# A Helical Minibinder Against a HicA Toxin

A histidine on a strand, just past a glycine and a proline, marks this binding site on the HicA family addiction module toxin from Micrococcaceae. Around it lie neighboring strands, a loop bearing a second histidine, and a short helix.

Target sequence: MKTTKTKEVTKFLTAQGWSVIRSQGPHDVWAPPDGSKVFALPRHKETSPGIIRQLSKIFPQIPRSWK

Starting binder, a 94-residue minibinder: SGEEESSLLSLEEIERLARELIKFAFEEYARDAKELGLKPVVNKKALEELEEEYREAFKRALKKAESREDVKSIVDYYKDEIISAILNLPVENQ

Co-folded model of the target and the binder:
Amino acid sequence: MKTTKTKEVTKFLTAQGWSVIRSQGPHDVWAPPDGSKVFALPRHKETSPGIIRQLSKIFPQIPRSWK
Amino acid sequence: SGEEESSLLSLEEIERLARELIKFAFEEYARDAKELGLKPVVNKKALEELEEEYREAFKRALKKAESREDVKSIVDYYKDEIISAILNLPVENQ
């Protein structure tokens, strides 16, 4: 997994129908409309490979350029 | 040159900061999880692997710190990273 610009990650999550349900604290919390799960995304300009790896377990279809 | 060439922090200081980071991250995670209504992480192996990965990355970054500002930035960055990473671990039912 590669360091990825966080704006690409937020664009991807939005395209999956996810939205931010909480913005307080060190990260934004994203969730699908049914609230079945959450994903914490740090507020950094770039998203670390470790966080991208966790995202890939929810969304195996993340862009190949992130891998 | 007239500048010190050794790292800013001793190995003992780096280990102490790493222990403090991990303790802080679990305390903040617990607060965040409670506020979100999330179940605690119960996969101990996944948690131990995550903790070790972040501990080692944090210590590597601290060994390269050249100022107190660098140390503060590294601490703040890894606080955000590890709290988020713990929150993203899968939950296993008991």

The binder met the site mainly through its third helix, which ran past target H44, H27, A40 and Q54. All structures and outcomes here were computed, and none came from an assay. Each design was compared with the working design, the best one up to that point.

## The third helix at target H27

The first design changed L to I at binder position 87 and was predicted to leave the complex about as stable as before. Both side chains rested against target H27 and A40, although binder S84 lost its hydrogen bond to H27. The substitution was not kept.

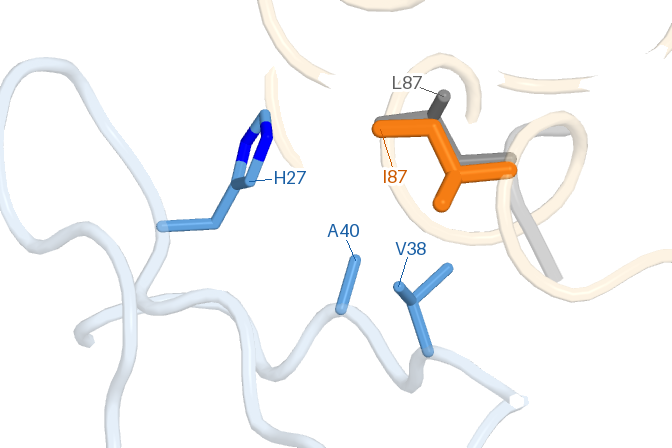
L to I at position 87 near target H27, V38 and A40, with the old side chain gray, the new one orange and target residues blue. In every panel, a dashed line is a polar contact in that particular model; the discussion ignores those that don't recur across predictions.

Together, S to D at position 84, A to T at 85 and L to K at 89 were predicted to destabilize the complex greatly. No reliable binding arrangement emerged. Binder S84 had nestled against target H27, A40 and P42, so aspartate may have fitted poorly, but the blame could not be divided.

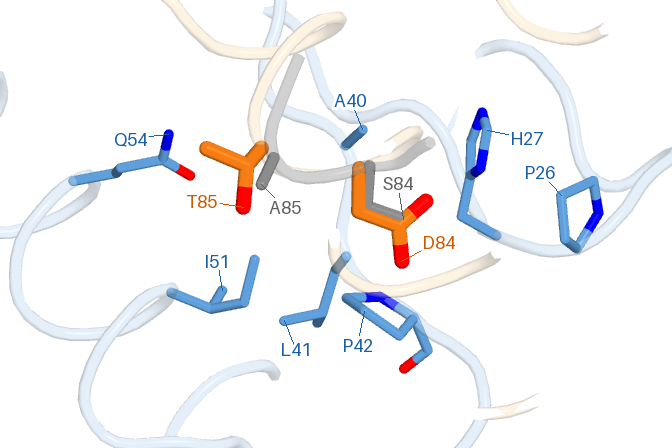
S to D at 84 and A to T at 85, overlaid on the earlier pose, near target H27, A40, P42 and Q54.

Substituting L to M at position 87 made essentially no difference to predicted stability. Methionine touched target H27 and A40 as leucine had, suggesting that this spot accepted several aliphatic shapes. Leucine stayed.

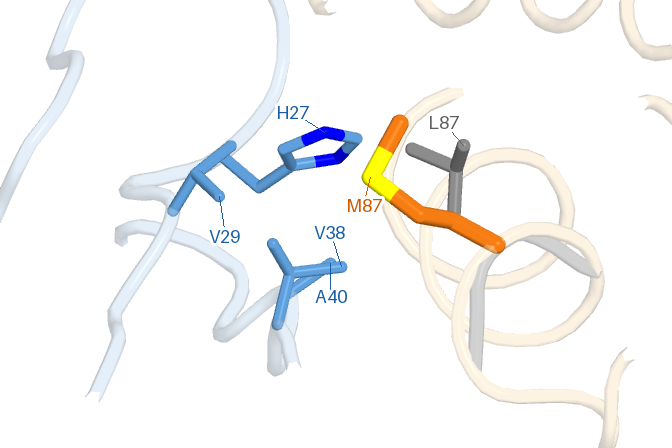
L to M at position 87 beside target H27, V29, V38 and A40.

S to Y at position 84 was predicted to destabilize the complex severely. The model could no longer place the binder with confidence. An aromatic ring probably had no room where serine had fitted against target H27, A40 and P42.

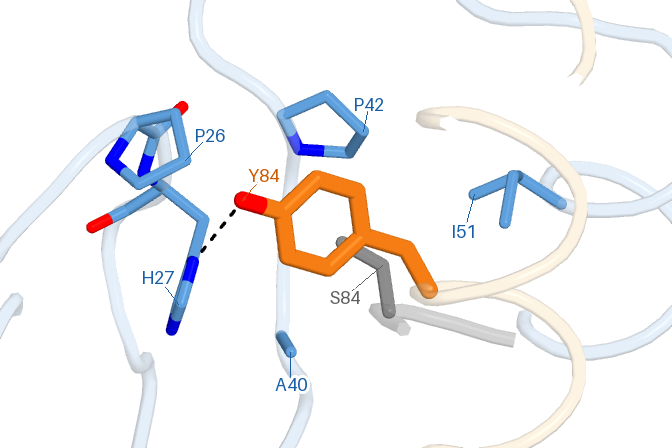
S to Y at position 84 among target P26, H27, A40 and P42.

## Target R53 and the loop around H44

With E to S at position 53, in the binder's second helix, predicted stability hardly moved. The salt bridge to target R53 vanished and nothing replaced it, so that pairing apparently contributed little. The starting binder remained the working design.

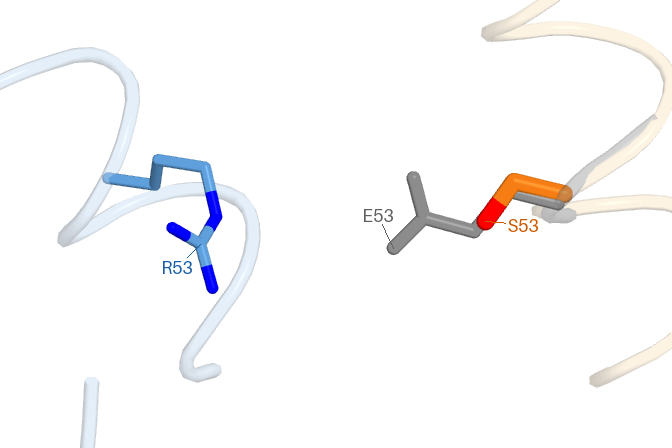
E to S at binder position 53 opposite target R53.

The next design combined Y to W at position 77, E to Q at 81 and S to G at 84, and was predicted to stabilize the complex greatly. Tyrosine had touched only target H44, whereas the larger tryptophan also covered T3, E46 and S48 and hydrogen-bonded to the E46 backbone. Glutamine gave up target H44 but lay against P42 and bonded to both the side chain and backbone of S48. Glycine bonded to target H27 through its own backbone.

Elsewhere, binder Y54 reached target S48 and G50, while binder E35 lost its salt bridge to target R22. No single substitution could be credited, and all three entered the working design.

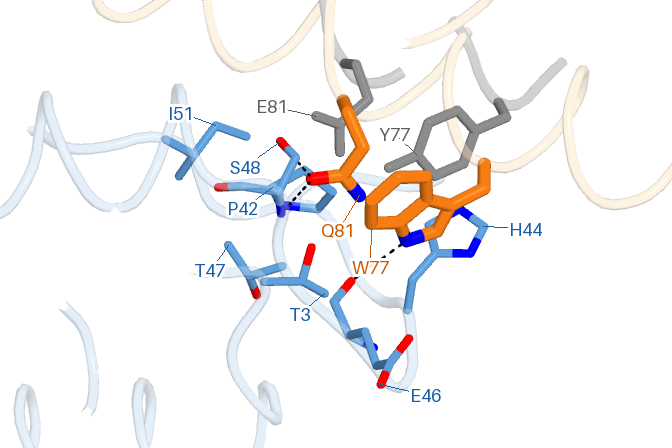
Y to W at 77 and E to Q at 81 beside target T3, P42, H44, E46 and S48.

A large destabilization was predicted for Q to V at position 81, I to T at 83 and A to F at 85. The binder found no dependable placement. Valine could not have reproduced glutamine's side-chain hydrogen bonding at target S48, though the other substitutions may also have mattered.

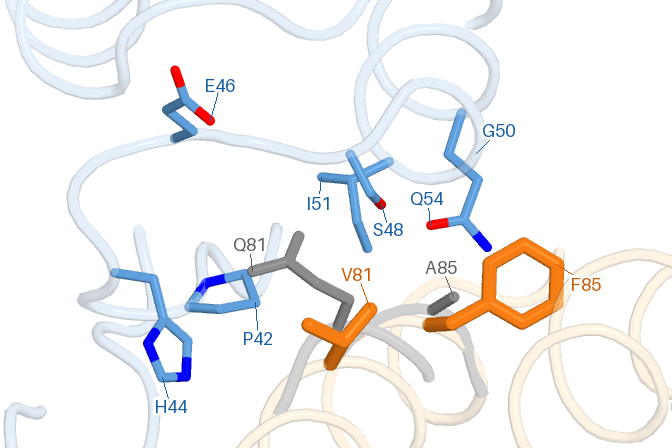
Q to V at 81 and A to F at 85 near target P42, S48, G50 and Q54.

Reverting Q to E at position 81 alone was predicted to destabilize the complex sharply. Glutamate regained target H44 but lost the bond to the S48 backbone, and binder W77 slipped off target T3. The two side chains are similar in size, so the inference was that a neutral amide, which can donate hydrogen bonds, suited this loop better than a negative charge. Glutamine was retained.

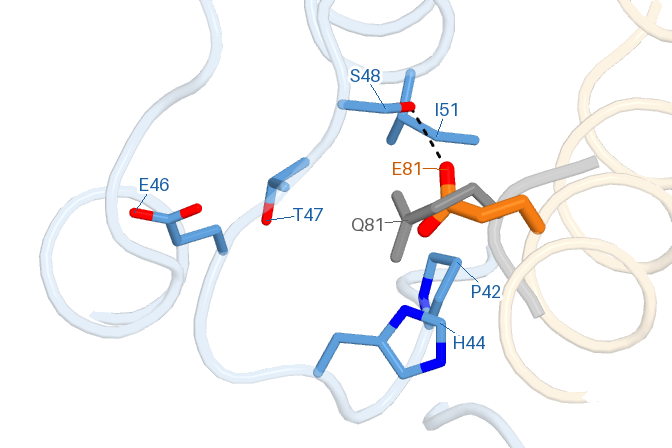
Q to E at position 81 beside target P42, H44, E46 and S48.

Q to P at position 81, G to Y at 84 and L to R at 89 were jointly predicted to destabilize the complex greatly. No trustworthy arrangement was found. Proline tends to break helices, and tyrosine at 84 had already proved disruptive by itself, so either was a plausible cause.

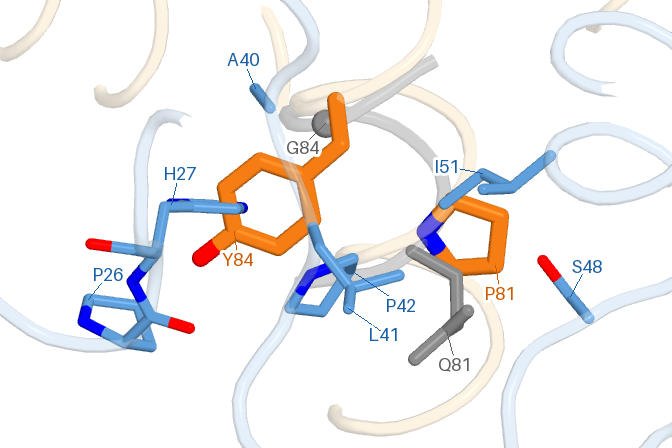
Q to P at 81 and G to Y at 84, overlaid on the earlier pose, near target H27, A40, P42 and S48.

## The first helix and the end of the third

E to A at position 35, in the binder's first helix, was predicted to stabilize the complex. In the working design, glutamate had leaned on target Q24 and hydrogen-bonded to it. With alanine, the binder backbone bonded to target R22 instead, perhaps because the shorter side chain allowed a closer approach. Alanine was carried forward.

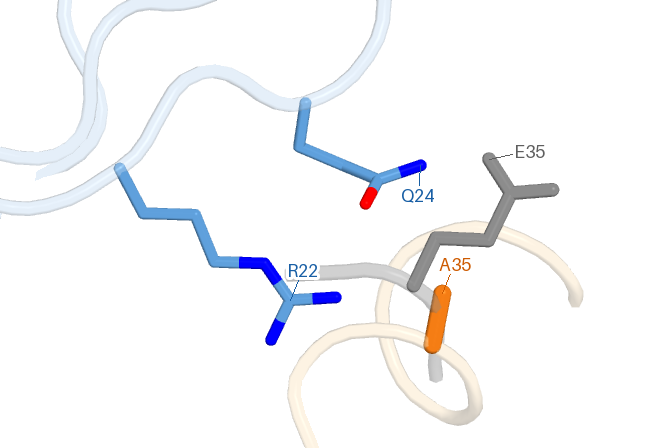
E to A at position 35 near target R22 and Q24.

P to V at position 90 was also predicted to stabilize the complex, and it joined the working design. Neither residue made lasting contact with the target, but binder N88 now settled against target Q54, and binder V91 against target V38. Removing proline may have let the end of the helix form more regularly.

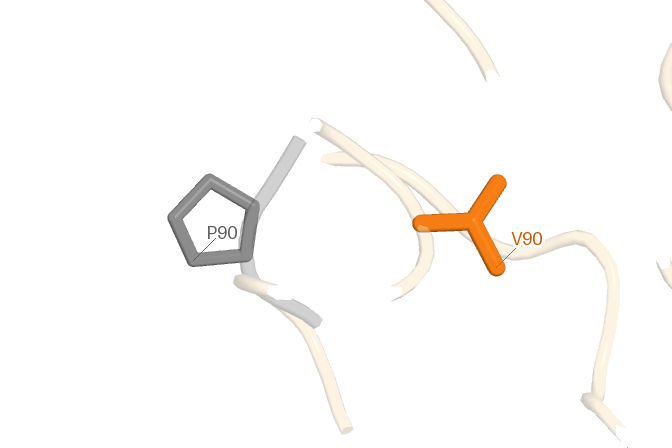
P to V at position 90, with the old binder overlaid on the new pose and no target residue close enough to draw.

## Along the face from target H44 to Q54

For Y to M at position 29, W to Y at 77 and Q to E at 81, the prediction was a strongly destabilized complex. Position 29 stayed clear of the target. Tyrosine kept target H44 and bonded to the loop's backbone, but no longer lay across T3, E46, T47 and S48. Glutamate bonded well to target S48 this time, yet restored the charge that had seemed costly before. First-helix contacts with target Q24 also disappeared, leaving several possible causes.

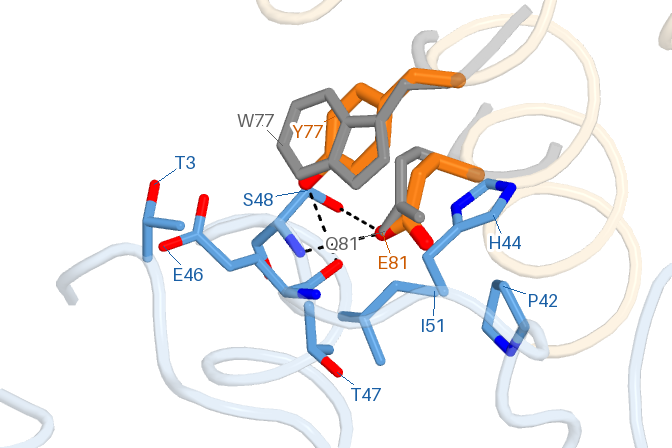
W to Y at 77 and Q to E at 81 beside target T3, H44, E46, T47 and S48.

L to F at position 87 was predicted to destabilize the complex. Leucine by then touched only target A40, and phenylalanine added H27 and V29. However, binder D32 and L36 came away from target Q24, and binder A35 lost target R22. The ring may have pushed the first helix aside, so leucine was kept.

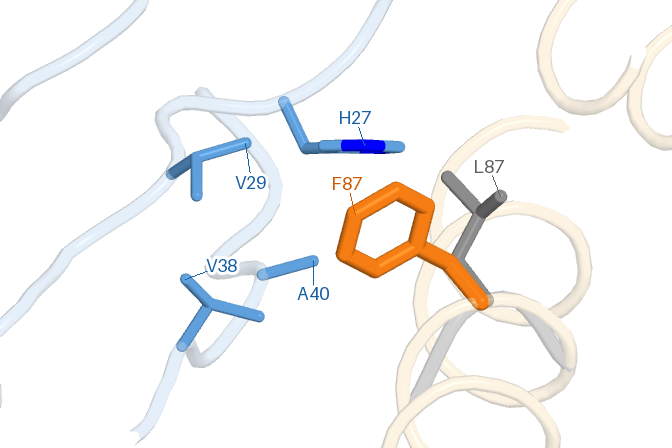
L to F at position 87 against target H27, V29 and A40.

D to V at position 80, A to H at 85 and L to S at 89 were predicted to destabilize the complex substantially. Histidine and serine each added a hydrogen bond to target Q54, but valine lost aspartate's bond to target H44. Binder Y54 let go of target G50 and I51, and binder Q81 lost a bond to target S48. These losses apparently outweighed the gains, though no substitution was isolated.

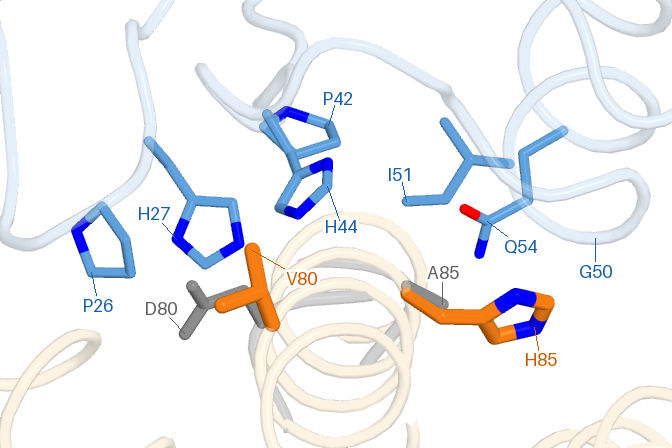
D to V at 80 and A to H at 85 near target P26, H27, H44, G50 and Q54.

Predicted stability was about unchanged by E to Y at binder position 53. Tyrosine traded the salt bridge with target R53 for contact with target P49. As with serine, the position seemed permissive, and glutamate stayed.

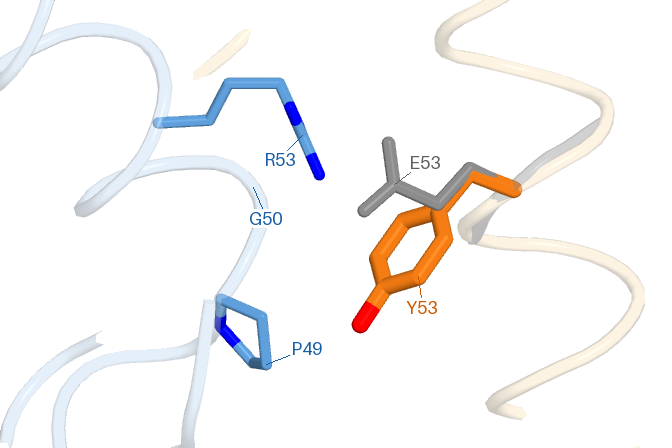
E to Y at binder position 53 near target P49, G50 and R53.

N to W at position 88 was predicted to destabilize the complex drastically. The binder could not be positioned reliably. Asparagine had fitted against target F39, A40 and Q54, bonding to the A40 backbone and to Q54. Tryptophan was probably too bulky and could not bridge those partners.

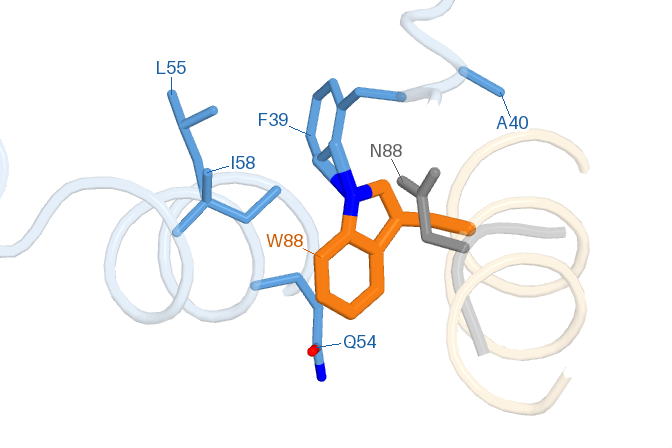
N to W at position 88 among target F39, A40, Q54 and L55.

## The whole interface

The best design carried E to A at position 35, Y to W at 77, E to Q at 81, S to G at 84 and P to V at 90. Its interface was modelled with confidence, and its complex was predicted to be far more stable than the starting one.

Final binder: SGEEESSLLSLEEIERLARELIKFAFEEYARDAKALGLKPVVNKKALEELEEEYREAFKRALKKAESREDVKSIVDWYKDQIIGAILNLVVENQ

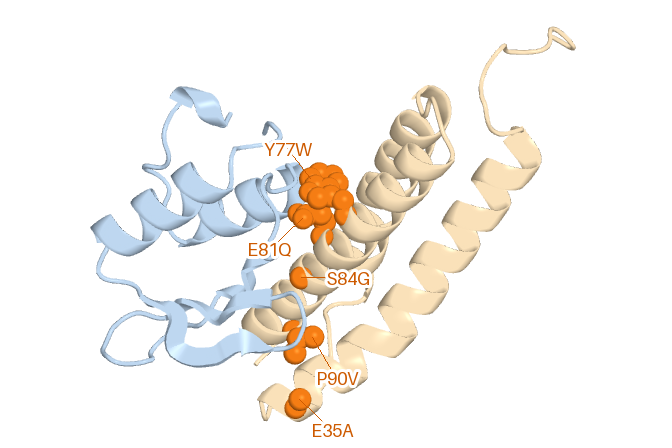
The final complex, with the target pale blue, the binder pale orange and the side chains that differ from the start as orange spheres.

The predictions favored a third helix that carried most of the interface. Neutral glutamine at binder position 81 engaged target S48, and a compact amide at 88 bridged target A40 and Q54. A broad tryptophan at 77 and a tiny residue at 84 accompanied a large predicted gain, while aspartate at 80 linked to target H44, though none of these was shown to help on its own. Position 87 suited a medium aliphatic side chain. At the edges, alanine was favored at 35 and valine over proline at 90, whereas binder position 53 tolerated varied chemistry.

The predictions argued against glutamate at 81 and aromatic bulk at 84, 87 or 88, and against adding local contacts at the expense of those elsewhere on the target.